Target, a DUF4286 domain-containing protein from Bergeyella zoohelcum: MAILSVSFHATPEKIEDWKVYLQGSVMPWAKNFCGEKRVLLSEIETEVVAEGKNYNLLLFFDNATLRNHFFDEKIALLIKDITATFGNEVMVFPSKLNQI

Starting design, a 70-residue minibinder: GPSLRFEVIVSPAPPGYPYSKETLRRLIKYFQKVIEENPDDPLLRAVALATKLALERLLREKEERERRRQ

Modelled complex:
């Protein structure tokens, strides 16, 4: 099992629009490619609302080959779409997690 | 510190961040706090560590650019 972790930070100005986009666009997209049981969205709780909010999307793959292919083919498109919609008000941090 | 169940491989962050060094430092501190406050959640800790490392890279790149201009 291999994991792709995508963290998001939304500024205070865009939090509400980001939540709508995340649930309405990102989650259906992720579930369509990975399957509903292979996607986990979390909000990382924080005391510091003035800095915005942090979210994490986990995508689970049977192996690293499938995860790396998805990363190479799809994550850049996701970032492009988010940037087109939110500019610099949403930061995106993809990471590859390997179980050890 | 608490052990991680996952080896984290950090991908390069996208260019063009709007955030100041101060904002980056606050976000780094926030994710370090997530790591420290969740000793029994290895997946959350791995996620927070990956994000922290990406932010630290951005901060170092921003500091390096400013140093070159001086």
């Amino acid at each position: 099992m291999a994991i792709l972790s995508v963290s998001f930070h939304a500024t205070p100005e865009k939090i509400e629009d980001w939540k709508v986009y995340l649930q309405g666009s990102v989650m259906p997209w992720a579930k369509n490619f990975c399957g509903e049981k292979r996607v986990l969205l979390s909000e990382i709780e924080t005391e510091v609302v003035a800095e915005g909010k942090n979210y994490n999307l986990l995508l689970f793959f049977d192996n690293a080959t499938l995860r790396n292919h998805f990363f190479d083919e799809k994550i850049a498109l996701l970032i492009k779409d988010i940037t087109a919609t939110f500019g610099n008000e949403v930061m995106v941090f993809p990471s590859k997690l390997n179980q050890i | 510190g608490p052990s991680l169940r996952f080896e984290v491989i950090v991908s390069p962050a996208p260019p063009g961040y709007p955030y100041s060094k101060e904002t980056l430092r606050r976000l780094i501190k926030y994710f370090q706090k997530v790591i420290e406050e969740n000793p029994d959640d290895p997946l959350l800790r791995a996620v927070a560590l990956a994000t922290k490392l990406a932010l630290e890279r951005l901060l170092r790149e921003k500091e390096e650019r400013e140093r070159r201009r001086q």

The site ran across the target's strands and out to its C-terminus. The binder's single strand paired with the backbone of target Lys96, Asn98 and Ile100, and the loop after it lay over target Asn88, Met91 and Phe93. The binder's first helix faced target His9, Glu47 and Glu51, while its second covered target Ser7, Asn56, Leu58, Phe93 and Leu97.

All structures and binding effects described here were inferred by computation, not observed. Each variant was built on, and compared with, the best design up to that point, called the baseline.

## Variant 1: T51S

Binder Thr51, in the second helix, hydrogen-bonded to target Ser7. T51S was predicted to be tolerated but brought no gain, so threonine stayed. Serine only grazed Ser7, and the salt bridge from binder Lys33 to target Glu47 disappeared, suggesting that neither bond was essential.

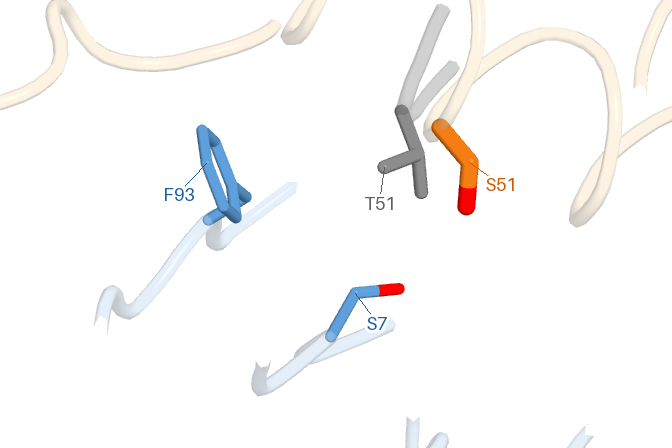
T51S near target Ser7 and Phe93, with the old side chain in gray, the new one in orange and target residues in blue. The close-ups each come from a single predicted structure, whose polar contacts are dashed; the text counts only contacts that most of the models share.

## Variant 2: Y30H/V47Q/A50Y

Binder Tyr30, in the first helix, lay against target Glu45 and Thr46 and bonded to the Glu45 backbone. In the second helix, Val47 rested on target Asn56 and Ala50 brushed target Ser95. Y30H/V47Q/A50Y was computed to be highly unfavorable and was discarded. The complex could not be modelled reliably. Larger side chains at 47 and 50 may have crowded the target's strands, though no change was tested alone.

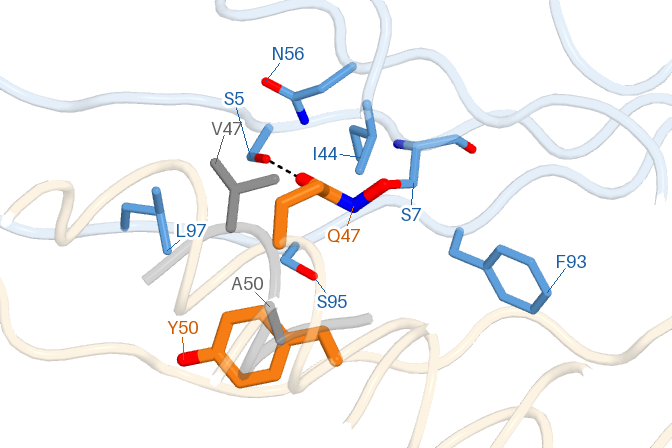
V47Q and A50Y with target residues including Asn56, Ser95 and Leu97.

## Variant 3: L58I

Binder Leu58, farther along the second helix, sat against target Phe93. With L58I, predicted affinity held about level, and the baseline stood. Isoleucine made only glancing contact with the ring, and the binder's Lys33 salt bridge was again absent. A close fit at 58 seemed to matter little.

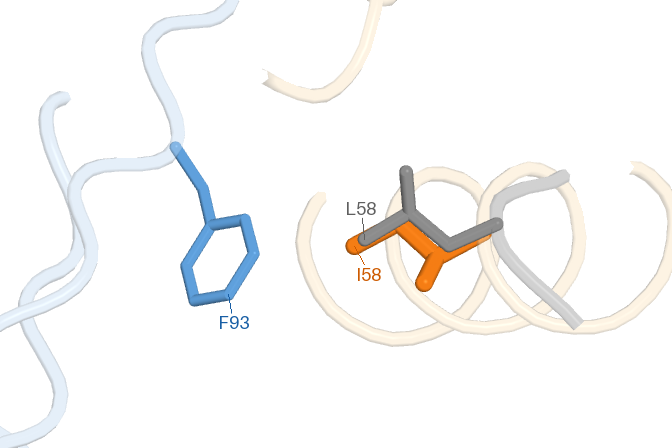
L58I beside target Phe93.

## Variant 4: E7Y/F31P/L43M

Binder Glu7 paired through its backbone with target Asn98, while the helical residues Phe31 and Leu43 met target Asn54 and Leu58, respectively. E7Y/F31P/L43M was far inferior by the score and was dropped. No dependable binding mode emerged. Proline within the first helix was a plausible culprit, since it interrupts helical hydrogen bonding, but the other changes could have contributed.

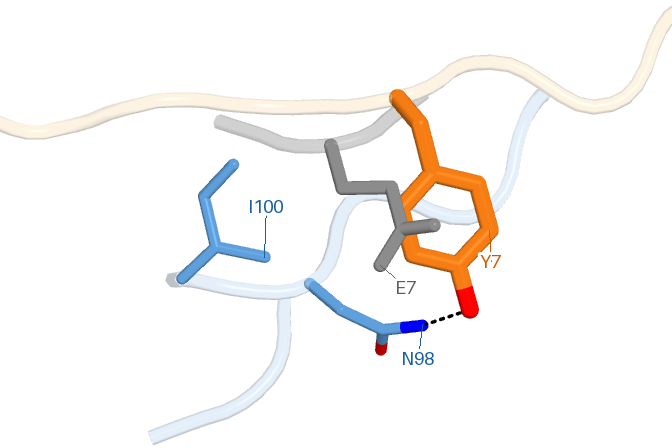
E7Y near target Asn98 and Ile100.

## Variant 5: R5A/E7L/P18L

The backbones of binder Arg5 and Glu7 bonded to target Ile100 and Asn98, and Pro18 in the binder's loop leaned on target Asn88. Predicted affinity fell sharply with R5A/E7L/P18L, which was not kept. The binder's placement became uncertain, leaving no contacts to explain the loss.

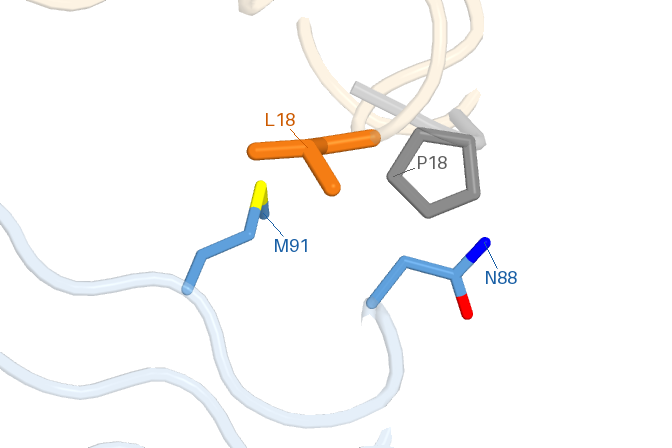
P18L near target Asn88 and Met91, with the variant superimposed on the earlier design's pose.

## Variant 6: E7K

E7K reversed the charge at binder Glu7, the strand partner of target Asn98. The change was computed to be neutral, and glutamate was retained. Lysine preserved the backbone bond and also lay along target Ile100. Elsewhere, binder Tyr30 bonded to target Asn54, and binder Glu37 drew near the similarly charged target Glu47. Position 7 appeared to accept either charge.

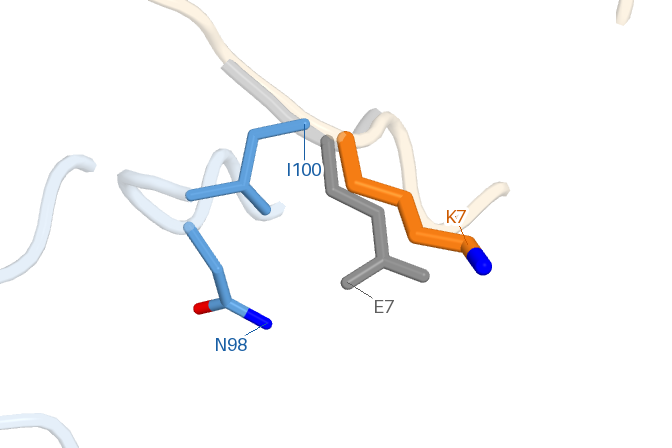
E7K alongside target Asn98 and Ile100.

## Variant 7: R5L/P14L/A46D

Binder Arg5 made a backbone bond to target Ile100, loop residue Pro14 skimmed target Val92, and Ala46 in the second helix touched target Leu97. R5L/P14L/A46D was predicted to be damaging and was set aside. Its pose was too uncertain to interpret. A carboxylate pressed against leucine would be costly to strip of water, which may have been part of the problem.

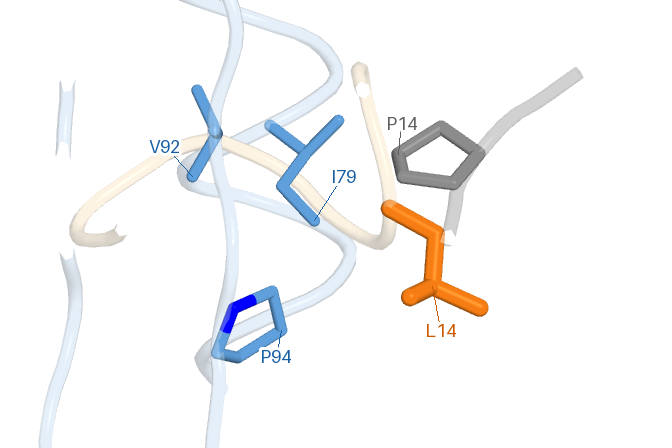
P14L near target Ile79, Val92 and Pro94, with the variant superimposed on the earlier design's pose.

## Variant 8: Y19F

Tyr19, in the binder's loop, nestled against target His9, Thr11 and Met91. Y19F was neither superior nor inferior by the score, so tyrosine remained. Phenylalanine kept His9 and Met91 but lost Thr11, suggesting that the hydroxyl added little in this arrangement of the loop.

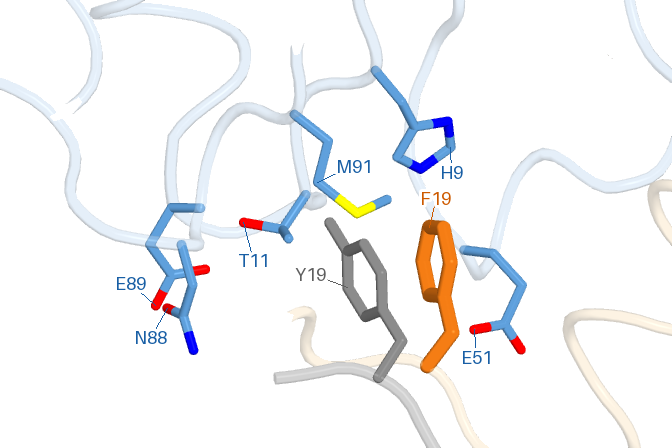
Y19F among target residues including His9, Thr11 and Met91.

## Variant 9: S20P

Binder Ser20, in the loop just before the first helix, had no consistent contact with the target. S20P raised predicted affinity greatly and became the baseline.

The proline itself only brushed target Asn88 and Met91, but the loop's contacts shifted. Binder Pro14 reached target Ile79, Tyr17 moved from target Met91 to Thr83, and Pro18 stopped packing against target Asn88. Binder Tyr19 left target His9 and hydrogen-bonded to the backbone of target Val92. Proline restricts backbone rotation, so it probably helped by favoring a better-fitting loop shape.

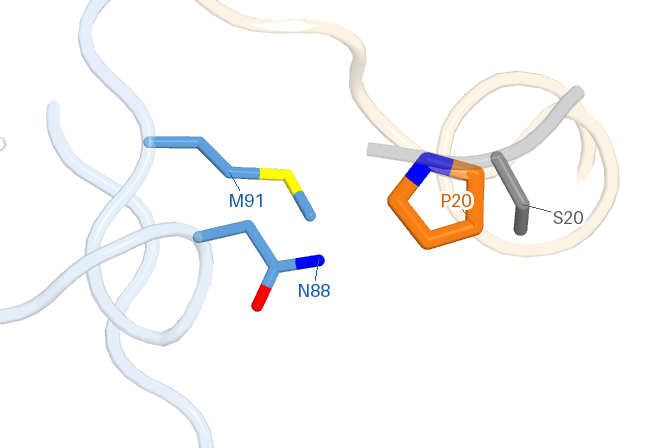
S20P near target Asn88 and Met91, with the old binder superimposed on the new pose.

## Variant 10: Y30E/R69A

Binder Tyr30 now bonded to the backbone of target Ile44 and rested on target Thr46, whereas Arg69, near the binder's C-terminus, had no lasting target contact. Y30E/R69A was computed to be favorable and was carried forward. Glu30 lay against target Val48, Ala69 stayed clear of the target, and binder Arg26 gained a hydrogen bond to target His9. An added acid beside an acidic target loop was not an obvious benefit, and the contacts did not establish which change helped.

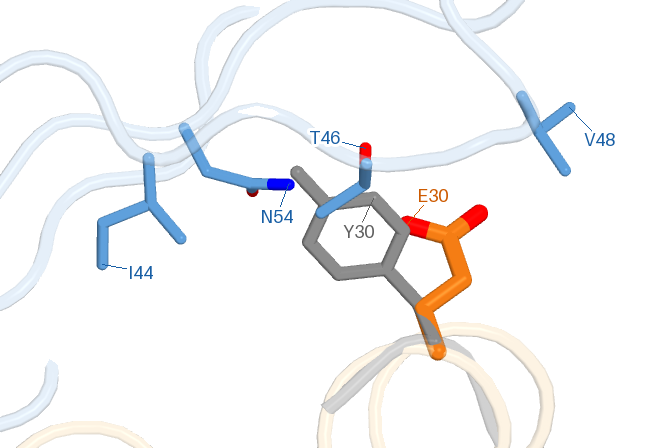
Y30E with target Ile44, Thr46, Val48 and Asn54.

## Variant 11: E7R/Y19V/T23M

Binder Glu7 paired with target Asn98 and touched Ile100. Binder Tyr19 covered target Met91 and Phe93 and bonded to the Val92 backbone, and Thr23 in the first helix also met Met91. E7R/Y19V/T23M was predicted to be severely damaging and was rejected.

Arg7 kept the backbone pairing, but Val19 held only Met91, and Met23 contacted target His9 instead. Binder Ile9 and Ser11 also stopped packing against target Lys96. Since lysine had been tolerated at 7, losing the Tyr19 ring and its bond was a likelier cause than the charge reversal, though this was not isolated.

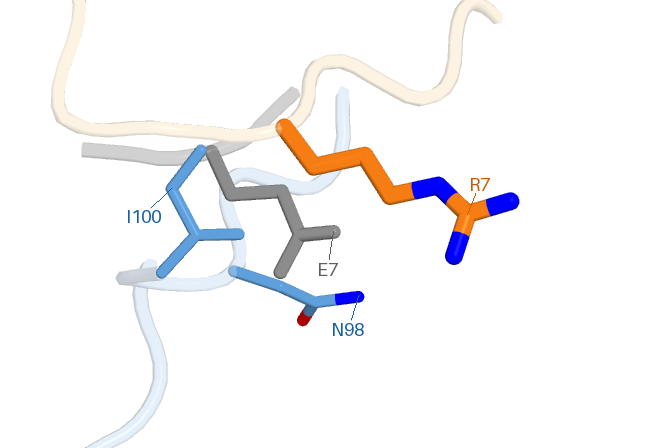
E7R next to target Asn98 and Ile100.

## Variant 12: P18Q/A54K

The backbone of binder Pro18 bonded to target Asn88, and Ala54 in the second helix lightly touched target Phe93, Pro94 and Ser95. P18Q/A54K left predicted affinity essentially unchanged and was not adopted. Gln18 lost the bond, while Lys54 settled against Phe93. A loss and a gain may have offset each other.

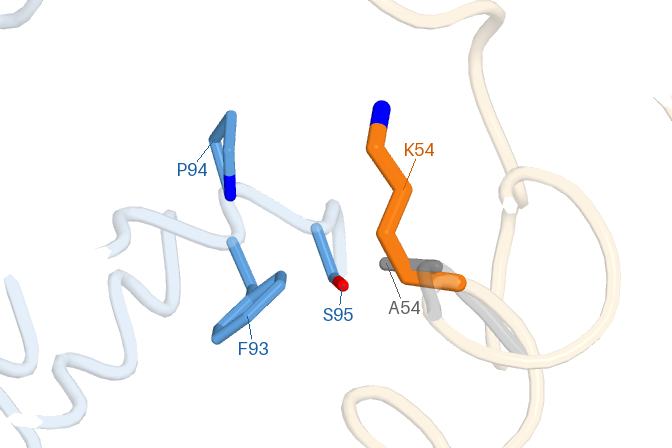
A54K over target Phe93, Pro94 and Ser95.

## Variant 13: Y17Q/T23I/L55A

Tyr17, in the binder's loop, lay on target Ile79 and Thr83 and bonded to the backbone of target Lys80. Binder Thr23 touched target Met91, and Leu55 in the second helix touched target Phe93. Y17Q/T23I/L55A proved superior by the score and replaced the baseline.

Gln17 kept Ile79, and Ile23 and Ala55 retained their partners. Binder Leu24 and Ala54 now packed against Phe93 and Pro20 against target Asn88, although Pro18 lost its bond there. Isoleucine may have suited the nonpolar methionine, and alanine may have let the helices close around Phe93, but the effects could not be separated.

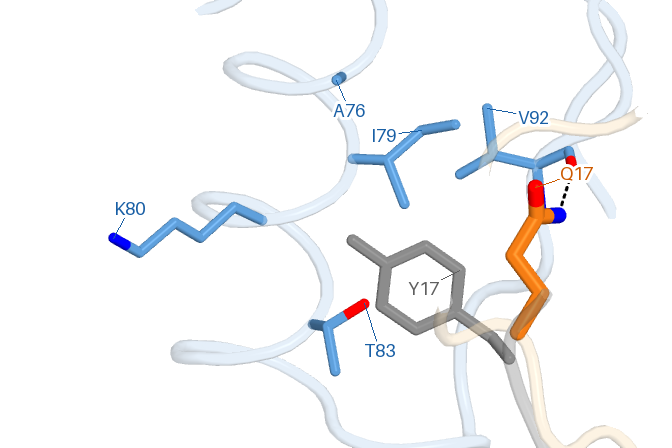
Y17Q with target residues including Ile79, Lys80, Thr83 and Val92.

## Variant 14: S11P

Binder Ser11, just past the strand, rested against target Lys96. S11P was predicted to be advantageous and was kept. Proline lay on target Phe71, binder Glu7 added a hydrogen bond to target Asn98, and binder Pro18 regained its bond to target Asn88. Binder Ile9 stopped packing against Lys96, and Ala50 lost a backbone bond to target Ser95. The rigid, nonpolar ring likely suited Phe71 and steadied the start of the loop.

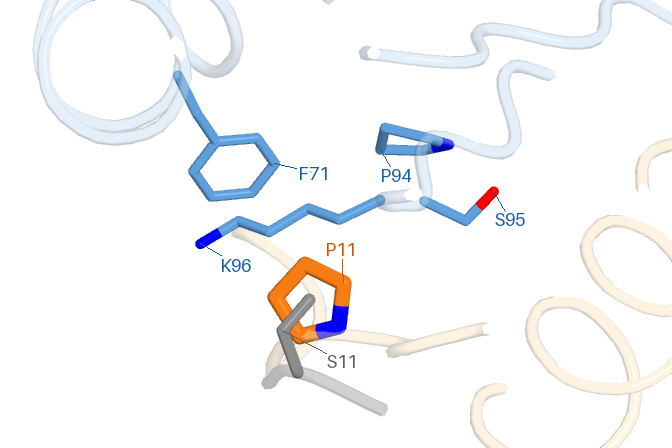
S11P among target Phe71, Pro94, Ser95 and Lys96.

## Variant 15: I23V

I23V shortened binder Ile23, which sat on target Met91. It was predicted to be tolerated, without displacing the baseline. Valine still reached Met91, although binder Gln17 let go of target Ile79 and Val92, and Tyr19 of target Phe93. Either branched nonpolar side chain seemed adequate here.

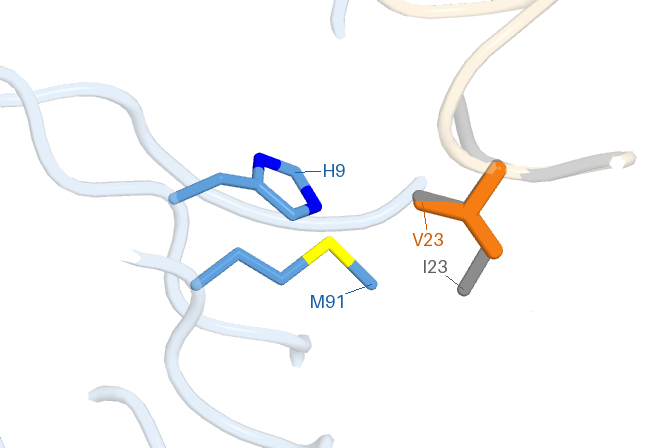
I23V near target His9 and Met91.

## Variant 16: E7P

Binder Glu7 held target Asn98 through both backbone and side-chain hydrogen bonds. Predicted affinity dropped steeply with E7P, and glutamate stayed. Pro7 touched target Leu97 but made neither bond. Binder Arg5 also lost its backbone bond to target Ile100, and Phe6 came away from target Gln99. Proline has no amide hydrogen and fits strands poorly, so it probably disrupted the pairing that lysine had preserved.

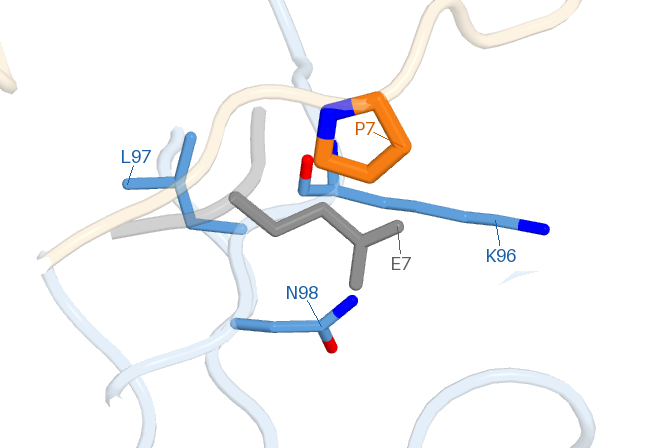
E7P with target Lys96, Leu97 and Asn98, the old binder superimposed on the new pose.

## Variant 17: P18D/A50G/A54Y

Binder Pro18 made a backbone bond to target Asn88, Ala50 grazed target Ser95 and Leu97, and Ala54 contacted target Phe93. P18D/A50G/A54Y was computed to be favorable and became the baseline.

Asp18 kept the bond, Gly50 just brushed Ser95, and Tyr54 spread across Phe93 and Pro94. Binder Pro11 gained target Pro94 and Ser95 as well. Aromatic rings pack well against phenylalanine and proline, and glycine one turn away may have made room, but no change could be credited individually.

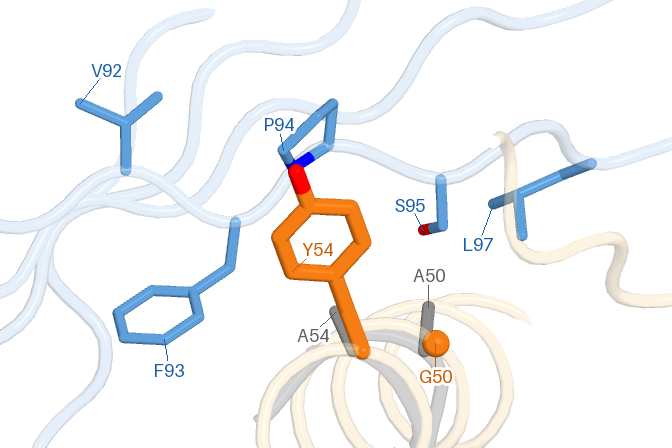
A54Y and A50G with target residues including Phe93, Pro94 and Ser95.

## Variant 18: I9Y

Binder Ile9, in the strand, paired with the backbone of target Lys96. I9Y was about equal by the score, so isoleucine was retained. Tyrosine made the same backbone bond, while binder Glu7 traded its side-chain bond to target Asn98 for contact with Ile100. The backbone seemed to matter more than the side chain at 9.

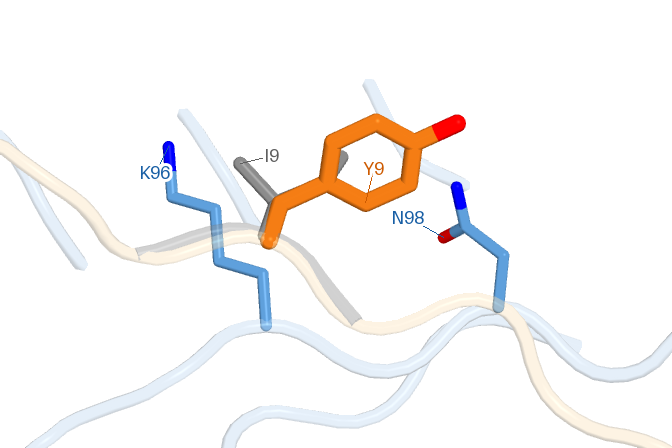
I9Y beside target Lys96 and Asn98.

## The final design

The best design overall was variant 17: GPSLRFEVIVPPAPPGQDYPKEILRRLIKEFQKVIEENPDDPLLRAVALGTKLYAERLLREKEERERRAQ

It carried S11P/Y17Q/P18D/S20P/T23I/Y30E/A50G/A54Y/L55A/R69A. Its predicted affinity was far above that of the starting design, and its interface was modelled with confidence.

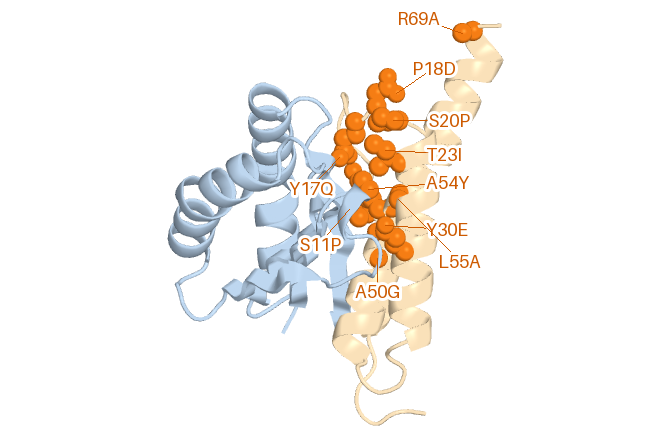
The final complex, with the target in pale blue, the binder in pale orange and side chains that differ from the start as orange spheres.

## What the target wants

The predictions favored an unbroken backbone pairing of binder positions 5, 7 and 9 with target Ile100, Asn98 and Lys96. Glutamate or lysine served at 7, and isoleucine or tyrosine at 9. In the loop, they favored proline at 20 and at 11, the clearest single gains, along with an aromatic ring at 19 over target Met91 and Phe93.

Target Phe93 was the center of the modelled packing, surrounded by binder Tyr19, Leu24, Leu27, Thr51, Tyr54, Ala55 and Leu58. The favored design paired a large ring at 54 with small residues at 50 and 55, and placed a branched nonpolar side chain at 23 against target Met91. Binder Arg26 and Lys33 formed salt bridges with target Glu51 and Glu47, though the latter seemed dispensable.

The clearest thing to avoid was proline at binder position 7. Proline at 31, aspartate at 46, larger residues at 47 and 50, valine at 19 and replacements of Arg5 also appeared in variants with poorer predicted binding, but only alongside other changes, so each remained a suspect rather than an established cause.